User: The target is a flavodoxin-like domain-containing protein from Thermoprotei.

Target sequence: MPKLKKIILVTATHHPYHNLWSKLAEEIASKHNVELEVKHEDYVFLIEHGDTDEYGMAWVPQILAEFDDGTIKVLLSQLPLNEALQPDAEKAIEIMTEKIKKYEGKS

Starting nanobody sequence: QLQLVESGGGLVQAGGSMRLSCAASGFTLSLDAGWHRQAPGKQRELVAKIEGGLITYDDSVKGRFTISRDNTKNTVYLQMNSLKVEDTAVYYCAARDYSDPLNALYWGQGTQVTVSS

Here is the predicted structure of the unmutated complex.
């Protein structure tokens, strides 16, 4: 069963939510005691490993996980919103945590 | 306030050239932009895109079309050369508004390009 090896944040420093995404990436990496790698506007990486729209266009930011078997999976590509239509950081951590558990084969 | 406005379309003979423009206003930051087209009875398809510094073209337009951006005018261009009747479509500009936490893709209203034989 693959184990989480590192967290990868692909971002842009000019993005209005860059600081929030950076905090989320740092938090999930710390929670799982793995390194965080930050990539800046690496659209080649996102086309290969990230989420893309129905037209094949990627976007930033995204948080991905690399596992020790070399697989790379998207953990988060859109901020979840609460009922007030504001970003929900706790929900974001929950989503990423559940995806890591799924990929590691734990339940 | 958020707008994408395409211009430059019209009627052109096969083998001719045309340049489309897309002026953006009201976007917080636009790192991604692209041109799409929709021919009668077909689904909308990507023609060309700029993602940061990466440029990608659909195979059907490679070597004939060139996408570019003028940051001083907040404008994206599509230079179309060696036009074919098959290039007839409504052309749409698309970009992301980074103030949107969902990173939704926003569309212009489109500009008609008609290539006659």
């Amino acid at each position: 069963m693959p184990k989480l090896k590192k967290i990868i944040l692909v971002t842009a420093t000019h993005h209005p939510y860059h600081n929030l995404w950076s905090k989320l990436a740092e938090e999930i990496a710390s929670k799982h005691n793995v390194e965080l790698e930050v990539k800046h506007e690496d659209y080649v990486f996102l086309i290969e490993h990230g989420d893309t729209d129905e037209y094949g266009m990627a976007w930033v930011p995204q948080i991905l996980a690399e596992f020790d078997d070399g697989t790379i999976k998207v953990l988060l590509s859109q901020l979840p919103l609460n009922e007030a239509l504001q970003p929900d950081a706790e929900k974001a951590i929950e989503i990423m945590t559940e995806k890591i558990k799924k990929y590691e084969g734990k339940s | 306030q958020l707008q994408l406005v395409e211009s430059g379309g019209g009627l052109v003979q096969a083998g001719g050239s045309m340049r489309l423009s897309c002026a953006a206003s009201g976007f917080t930051l636009s790192l991604d932009a692209g041109w799409h087209r929709q021919a009668p009875g077909k689904q909308r398809e990507l023609v060309a895109k700029i993602e940061g510094g990466l440029i990608t073209y659909d195979d059907s337009v490679k070597g004939r079309f060139t996408i570019s951006r003028d940051n001083t005018k907040n404008t994206v261009y599509l230079q179309m050369n060696s036009l074919k009747v098959e290039d007839t479509a409504v052309y749409y500009c698309a970009a992301r508004d980074y103030s949107d936490p969902l990173n939704a893709l926003y569309w212009g209203q489109g500009t008609q390009v008609t290539v006659s034989s």

All structures and binding effects here come from computation, not measurement.

Predict how Y98N in the binder, numbering each chain sequentially, affects complex formation.

Reply: Complex formation is predicted to be disfavoured, so the starting design remains the incumbent, the best so far. Y98, in CDR3, rests against target H15 and V60 and hydrogen-bonds to target Y43. The variant has no reliable pose, but asparagine is probably too short and polar to replace the ring.

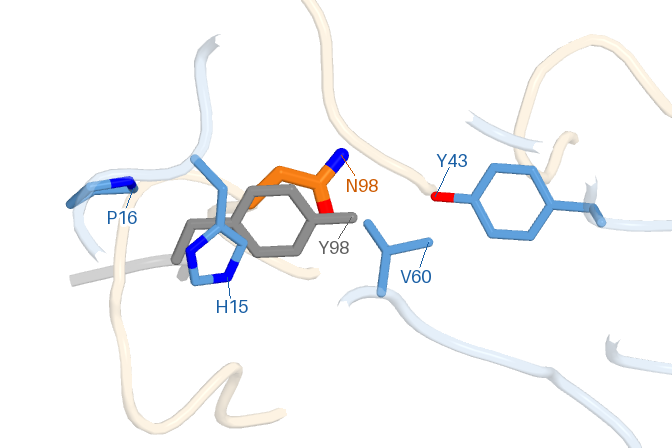
Y98N is overlaid on the incumbent's pose, with the old side chain gray, the new one orange and target H15, P16, Y43 and V60 blue. The close-ups each come from a single predicted structure, whose polar contacts are dashed; the description keeps to bonds found in a majority of the models.

User: Does N103Y+L105N make this a better binder?

Reply: No, it is predicted to be a far worse one. In CDR3, N103 hydrogen-bonds to target H15 and lies against target W59, while L105 grazes target D53 and Y55. The variant cannot be placed with confidence. Tyrosine may crowd the site, or asparagine may remove useful hydrophobic surface.

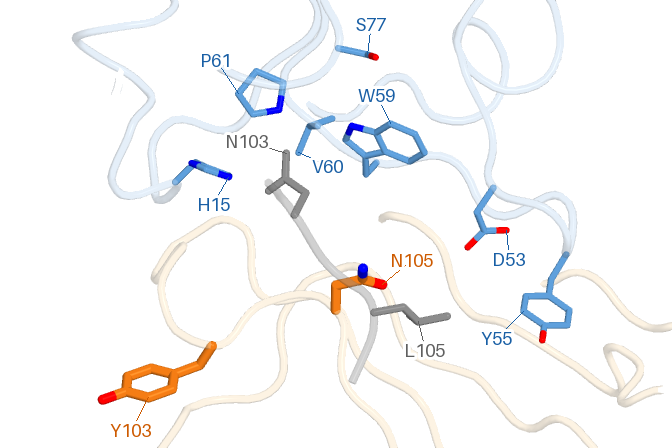
N103Y+L105N is overlaid on the incumbent's pose near target H15, D53, Y55 and W59.

User: Is L29G+R96L an upgrade?

Reply: No, a large predicted downgrade. L29 in CDR1 touches target H14, and R96 in CDR3 forms a salt bridge with target D53 while leaning on target W59. No dependable pose emerges. Glycine has no side chain and leucine cannot pair with aspartate, so either change could be responsible.

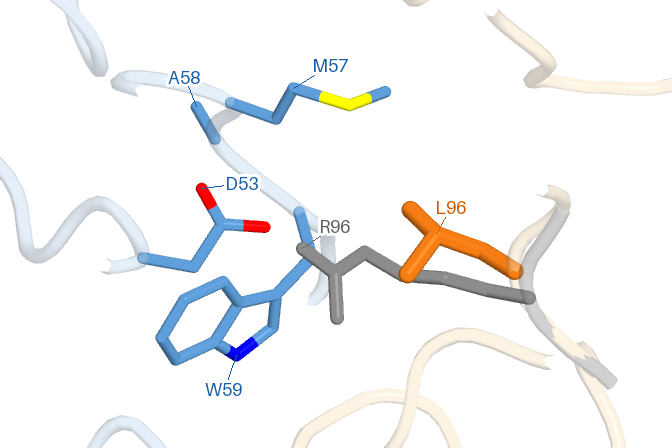
R96L is overlaid on the incumbent's pose beside target D53, M57, A58 and W59.

User: How does binding shift, if at all, with E51L+S99L?

Reply: Predicted binding shifts downward. E51, in CDR2, contacts target Y43 and M57 and hydrogen-bonds to the backbone of target A58. Leucine cannot make that bond and sits against target Y43 and I47. In CDR3, L99 reaches target P16, which serine only brushed. Meanwhile, binder L29 loses target H14, and binder D32 loses its hydrogen bond and packing with target Y43. These CDR1 losses may outweigh the new contacts.

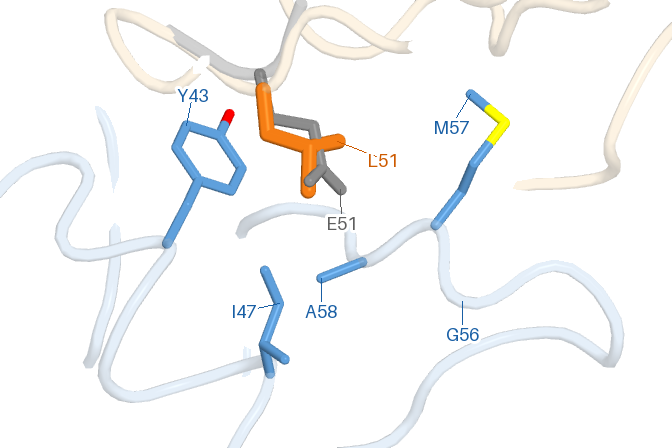
E51L is shown with target Y43, I47, M57 and A58.

User: What does L54Y+R96I do to recognition of the target?

Reply: Recognition is predicted to suffer badly. L54, in CDR2, covers Y43 and V44 on a target helix, where tyrosine may be too bulky. Isoleucine at binder position 96 cannot keep the salt bridge to target D53. Without a trustworthy pose, both explanations remain inferences.

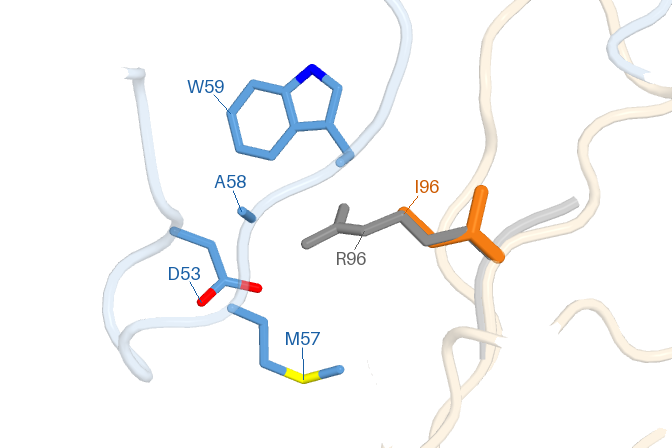
R96I is overlaid on the incumbent's pose beside target D53, M57, A58 and W59.

User: Predict the outcome of E51L+R96L on complex formation.

Reply: It is predicted to be strongly disfavoured. Leucines can supply neither E51's hydrogen bond to target A58 nor R96's salt bridge to target D53, and the pose is uncertain. Since E51L+S99L keeps a defined pose, the missing arginine is the likelier cause.

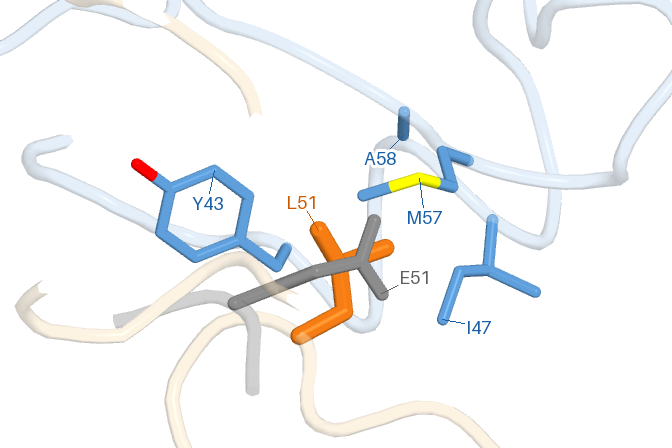
E51L is shown among target Y43, I47, M57 and A58.

User: Does E51L+Y98M make a better binder?

Reply: Yes, it is predicted to, and this variant becomes the incumbent. L51 stays against target Y43. M98 gives up the tyrosine's contacts with target Y43 and V60 and lies along target H14, H15 and P16, a loop that flexible methionine may follow well. The gain comes despite binder N103 losing its hydrogen bond to target H15 and binder D32 its packing against target Y43. This comparison cannot divide the credit between the changes.

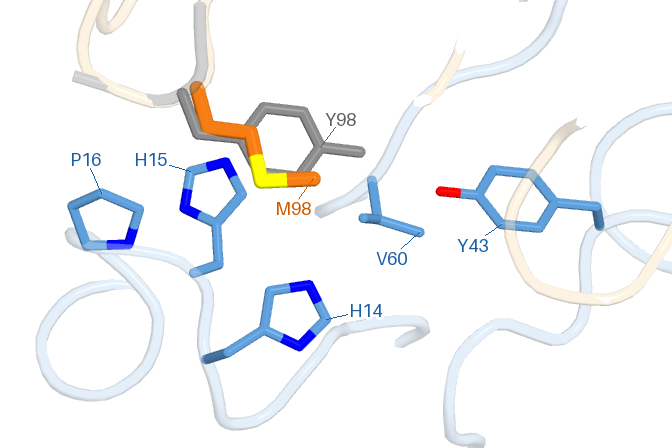
Y98M is shown with target H14, H15, P16, Y43 and V60.

User: Is L31G+M98Y an upgrade on that incumbent?

Reply: No, a predicted downgrade. Tyrosine regains target V60 and the hydrogen bond to target Y43, and binder N103 again bonds to target H15. However, position 98 leaves target H14, and binder L54 leaves target V44. Position 31, in CDR1, makes no lasting contact either way, though glycine could loosen its loop. Added hydrogen bonds do not guarantee a better ranking.

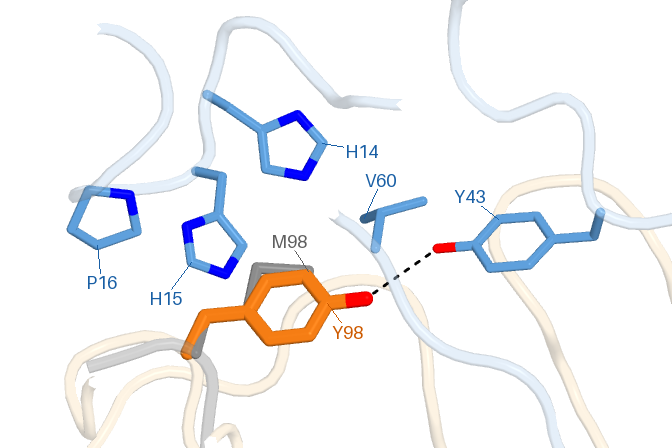
M98Y is shown with target H14, H15, P16, Y43 and V60.

User: Which way, if any, does binding shift with L51E?

Reply: It shifts downward in the prediction, so L51 stays. Glutamate keeps the contact with target Y43 and restores the hydrogen bond to the backbone of target A58, so the contacts do not explain the drop. Partly burying a charge may cost more than the bond returns in this particular design.

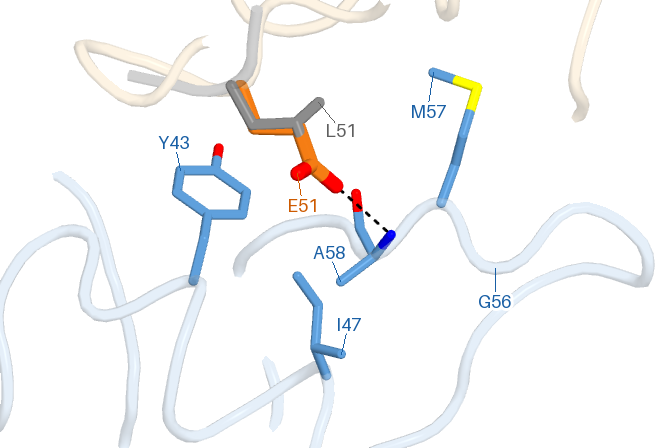
L51E is shown with target Y43, I47, M57 and A58.

User: I wonder how L51I+D100M affects recognition.

Reply: Modelled recognition suffers greatly. Binder L51 rests on target Y43, while D100 in CDR3 only skims target Y17. The variant has no convincing pose, and these modest contacts do not account for so large a fall. Isoleucine's branching near the backbone might fit poorly, or the aspartate might help shape CDR3.

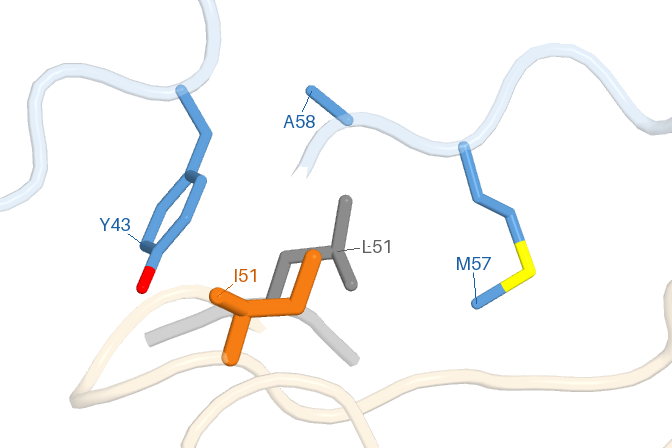
L51I is shown with target Y43, M57 and A58.

User: Predict what D32E+M98W does to complex formation.

Reply: Complex formation is predicted to be favoured, and both changes enter the incumbent. D32, in CDR1, hydrogen-bonds to target Y43 but sits near the like charge of target E41. The longer E32 keeps that bond, escapes the close approach, packs against target Y43 and W59, and bonds to the backbone of target V60.

W98 retains target H14, H15 and P16 and adds A12 and V60, suggesting that its broad ring fills the site more completely. Binder L31 also settles against target E41 and Y43, while binder L46 loses target M57. Either change, or both, could drive the gain.

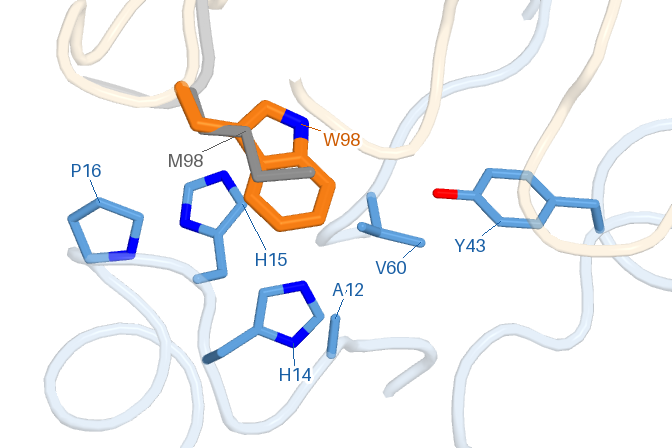
M98W is shown with target A12, H14, H15, P16 and V60.

User: Does L51E make this incumbent a better binder?

Reply: No, it is predicted to be about the same, and L51 is kept. Glutamate again touches target Y43 and bonds to the backbone of target A58, and the binder's framework R44 picks up target Y55. That contact, or the support of E32 and W98, may offset the earlier penalty. A change's effect can depend on the surrounding design.

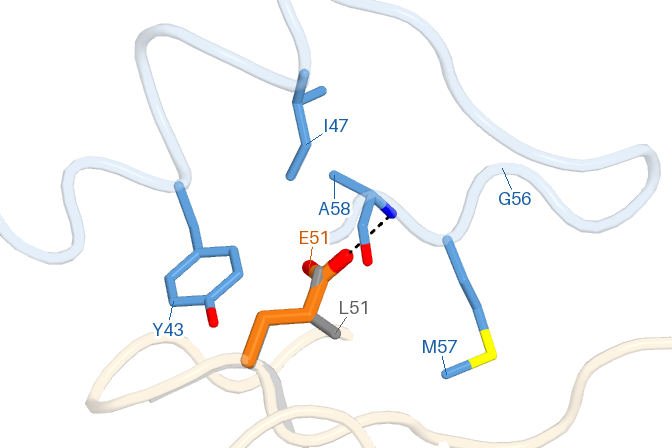
L51E is shown beside target Y43, G56, M57 and A58.

User: Is L51N an upgrade?

Reply: No, more of a sidegrade by prediction, so the incumbent stands. Asparagine lies against target Y43 as leucine does. In this design, that contact apparently does not require a hydrophobic side chain.

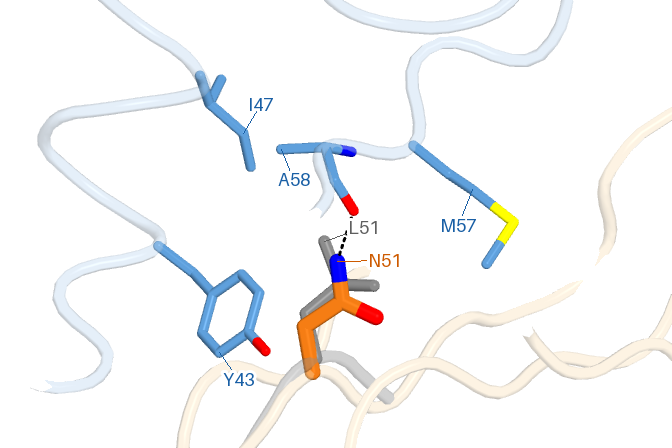
L51N is shown with target Y43, I47, M57 and A58.

User: Can you tell me whether binding shifts with R96L+W98Y?

Reply: Computed binding shifts sharply downward. Binder R96 pairs with target D53, hydrogen-bonds to the backbone of target M57 and rests on target W59. Leucine can make neither polar interaction, and tyrosine offers less surface than W98. The pose is unresolved, but the result matches the other variants lacking R96.

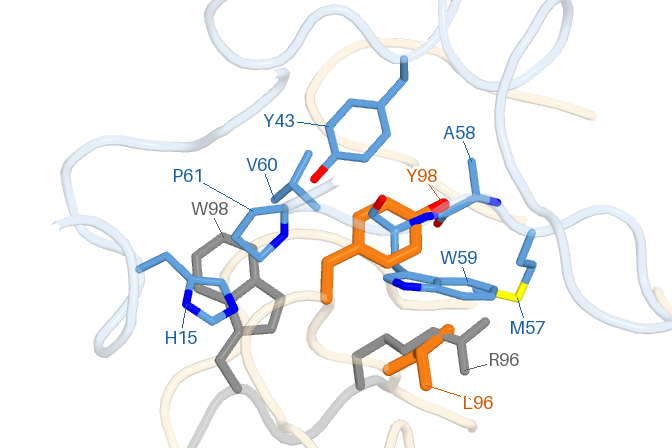
R96L+W98Y is overlaid on the incumbent's pose near target H15, Y43, M57, W59 and V60.

User: How well is the target recognised with L31S+L51I?

Reply: Recognition is expected to suffer severely. Binder L31 spans target H14, E41 and Y43, whereas serine offers only a hydrogen bond to E41. Binder E32 also loses its bond to target Y43. I51 touches target Y43 and M57, and binder L105 gains target Y55, yet these do not compensate. Weakened CDR1 contacts are a plausible cause, though isoleucine is also suspect, given L51I+D100M.

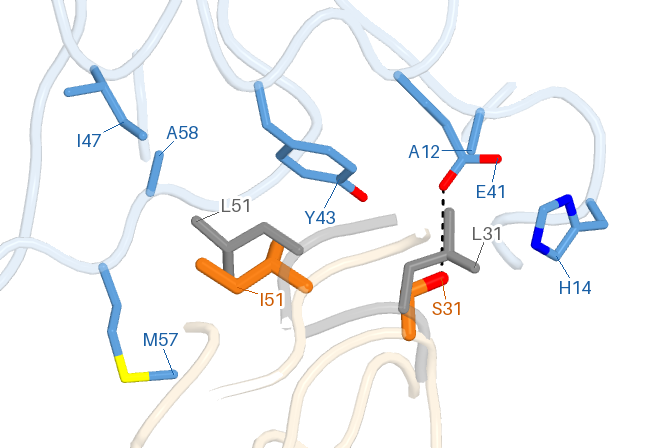
L31S+L51I is shown with target H14, E41, Y43 and M57.

User: Predict the outcome of S99Y on complex formation.

Reply: It is predicted to be favoured, and S99Y joins the incumbent. Serine at this CDR3 position hardly reaches target P16 and Y17, whereas tyrosine lies against P16. Aromatic rings pair well with proline, which probably explains the gain, even though binder L102 loses contact with target L81.

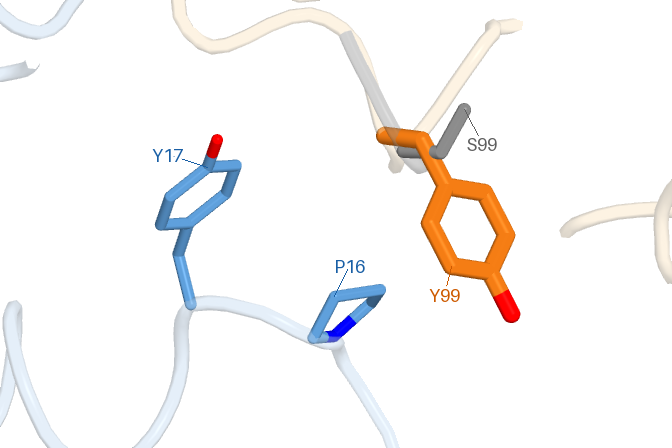
S99Y is shown with target P16 and Y17.

User: Which design ranks best overall?

Reply: The one carrying D32E+E51L+Y98W+S99Y relative to the start. It is predicted to bind far better than the starting design, and its interface is modelled with confidence.

Its sequence: QLQLVESGGGLVQAGGSMRLSCAASGFTLSLEAGWHRQAPGKQRELVAKILGGLITYDDSVKGRFTISRDNTKNTVYLQMNSLKVEDTAVYYCAARDWYDPLNALYWGQGTQVTVSS

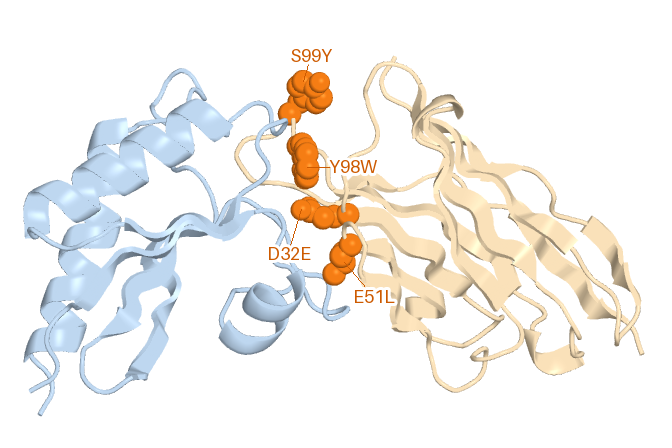
The whole complex is shown with the target pale blue, the binder pale orange and the side chains that differ from the start as orange spheres.

User: What does this target want from a binder?

Reply: In CDR3, the predictions favour arginine at 96 to meet target D53, M57 and W59, a broad ring such as tryptophan at 98 against target A12, H14, H15, P16 and V60, and tyrosine at 99 on target P16. In CDR1, they favour leucine at 31 across target H14, E41 and Y43, and glutamate at 32 reaching target Y43 and the V60 backbone. Of these, only Y99 is supported by a single change.

The best model also places binder L54 on target Y43 and V44, bonds the backbones of binder P101 and L102 to target L79 and Q78, and sets binder N103 on target W59. Binder H36, L105 and W107 surround target Y55, with binder K49 beside target G56 and M57. Binder position 51, against target Y43, accepts leucine, glutamate or asparagine once E32 and W98 are present.

The predictions argue against asparagine at 98 and, on the evidence of paired changes, against replacing R96, shrinking L31, putting isoleucine at 51 or introducing N103Y+L105N. Overall, they favour keeping the salt bridge and extending packing over the target's loops more than simply adding hydrogen bonds.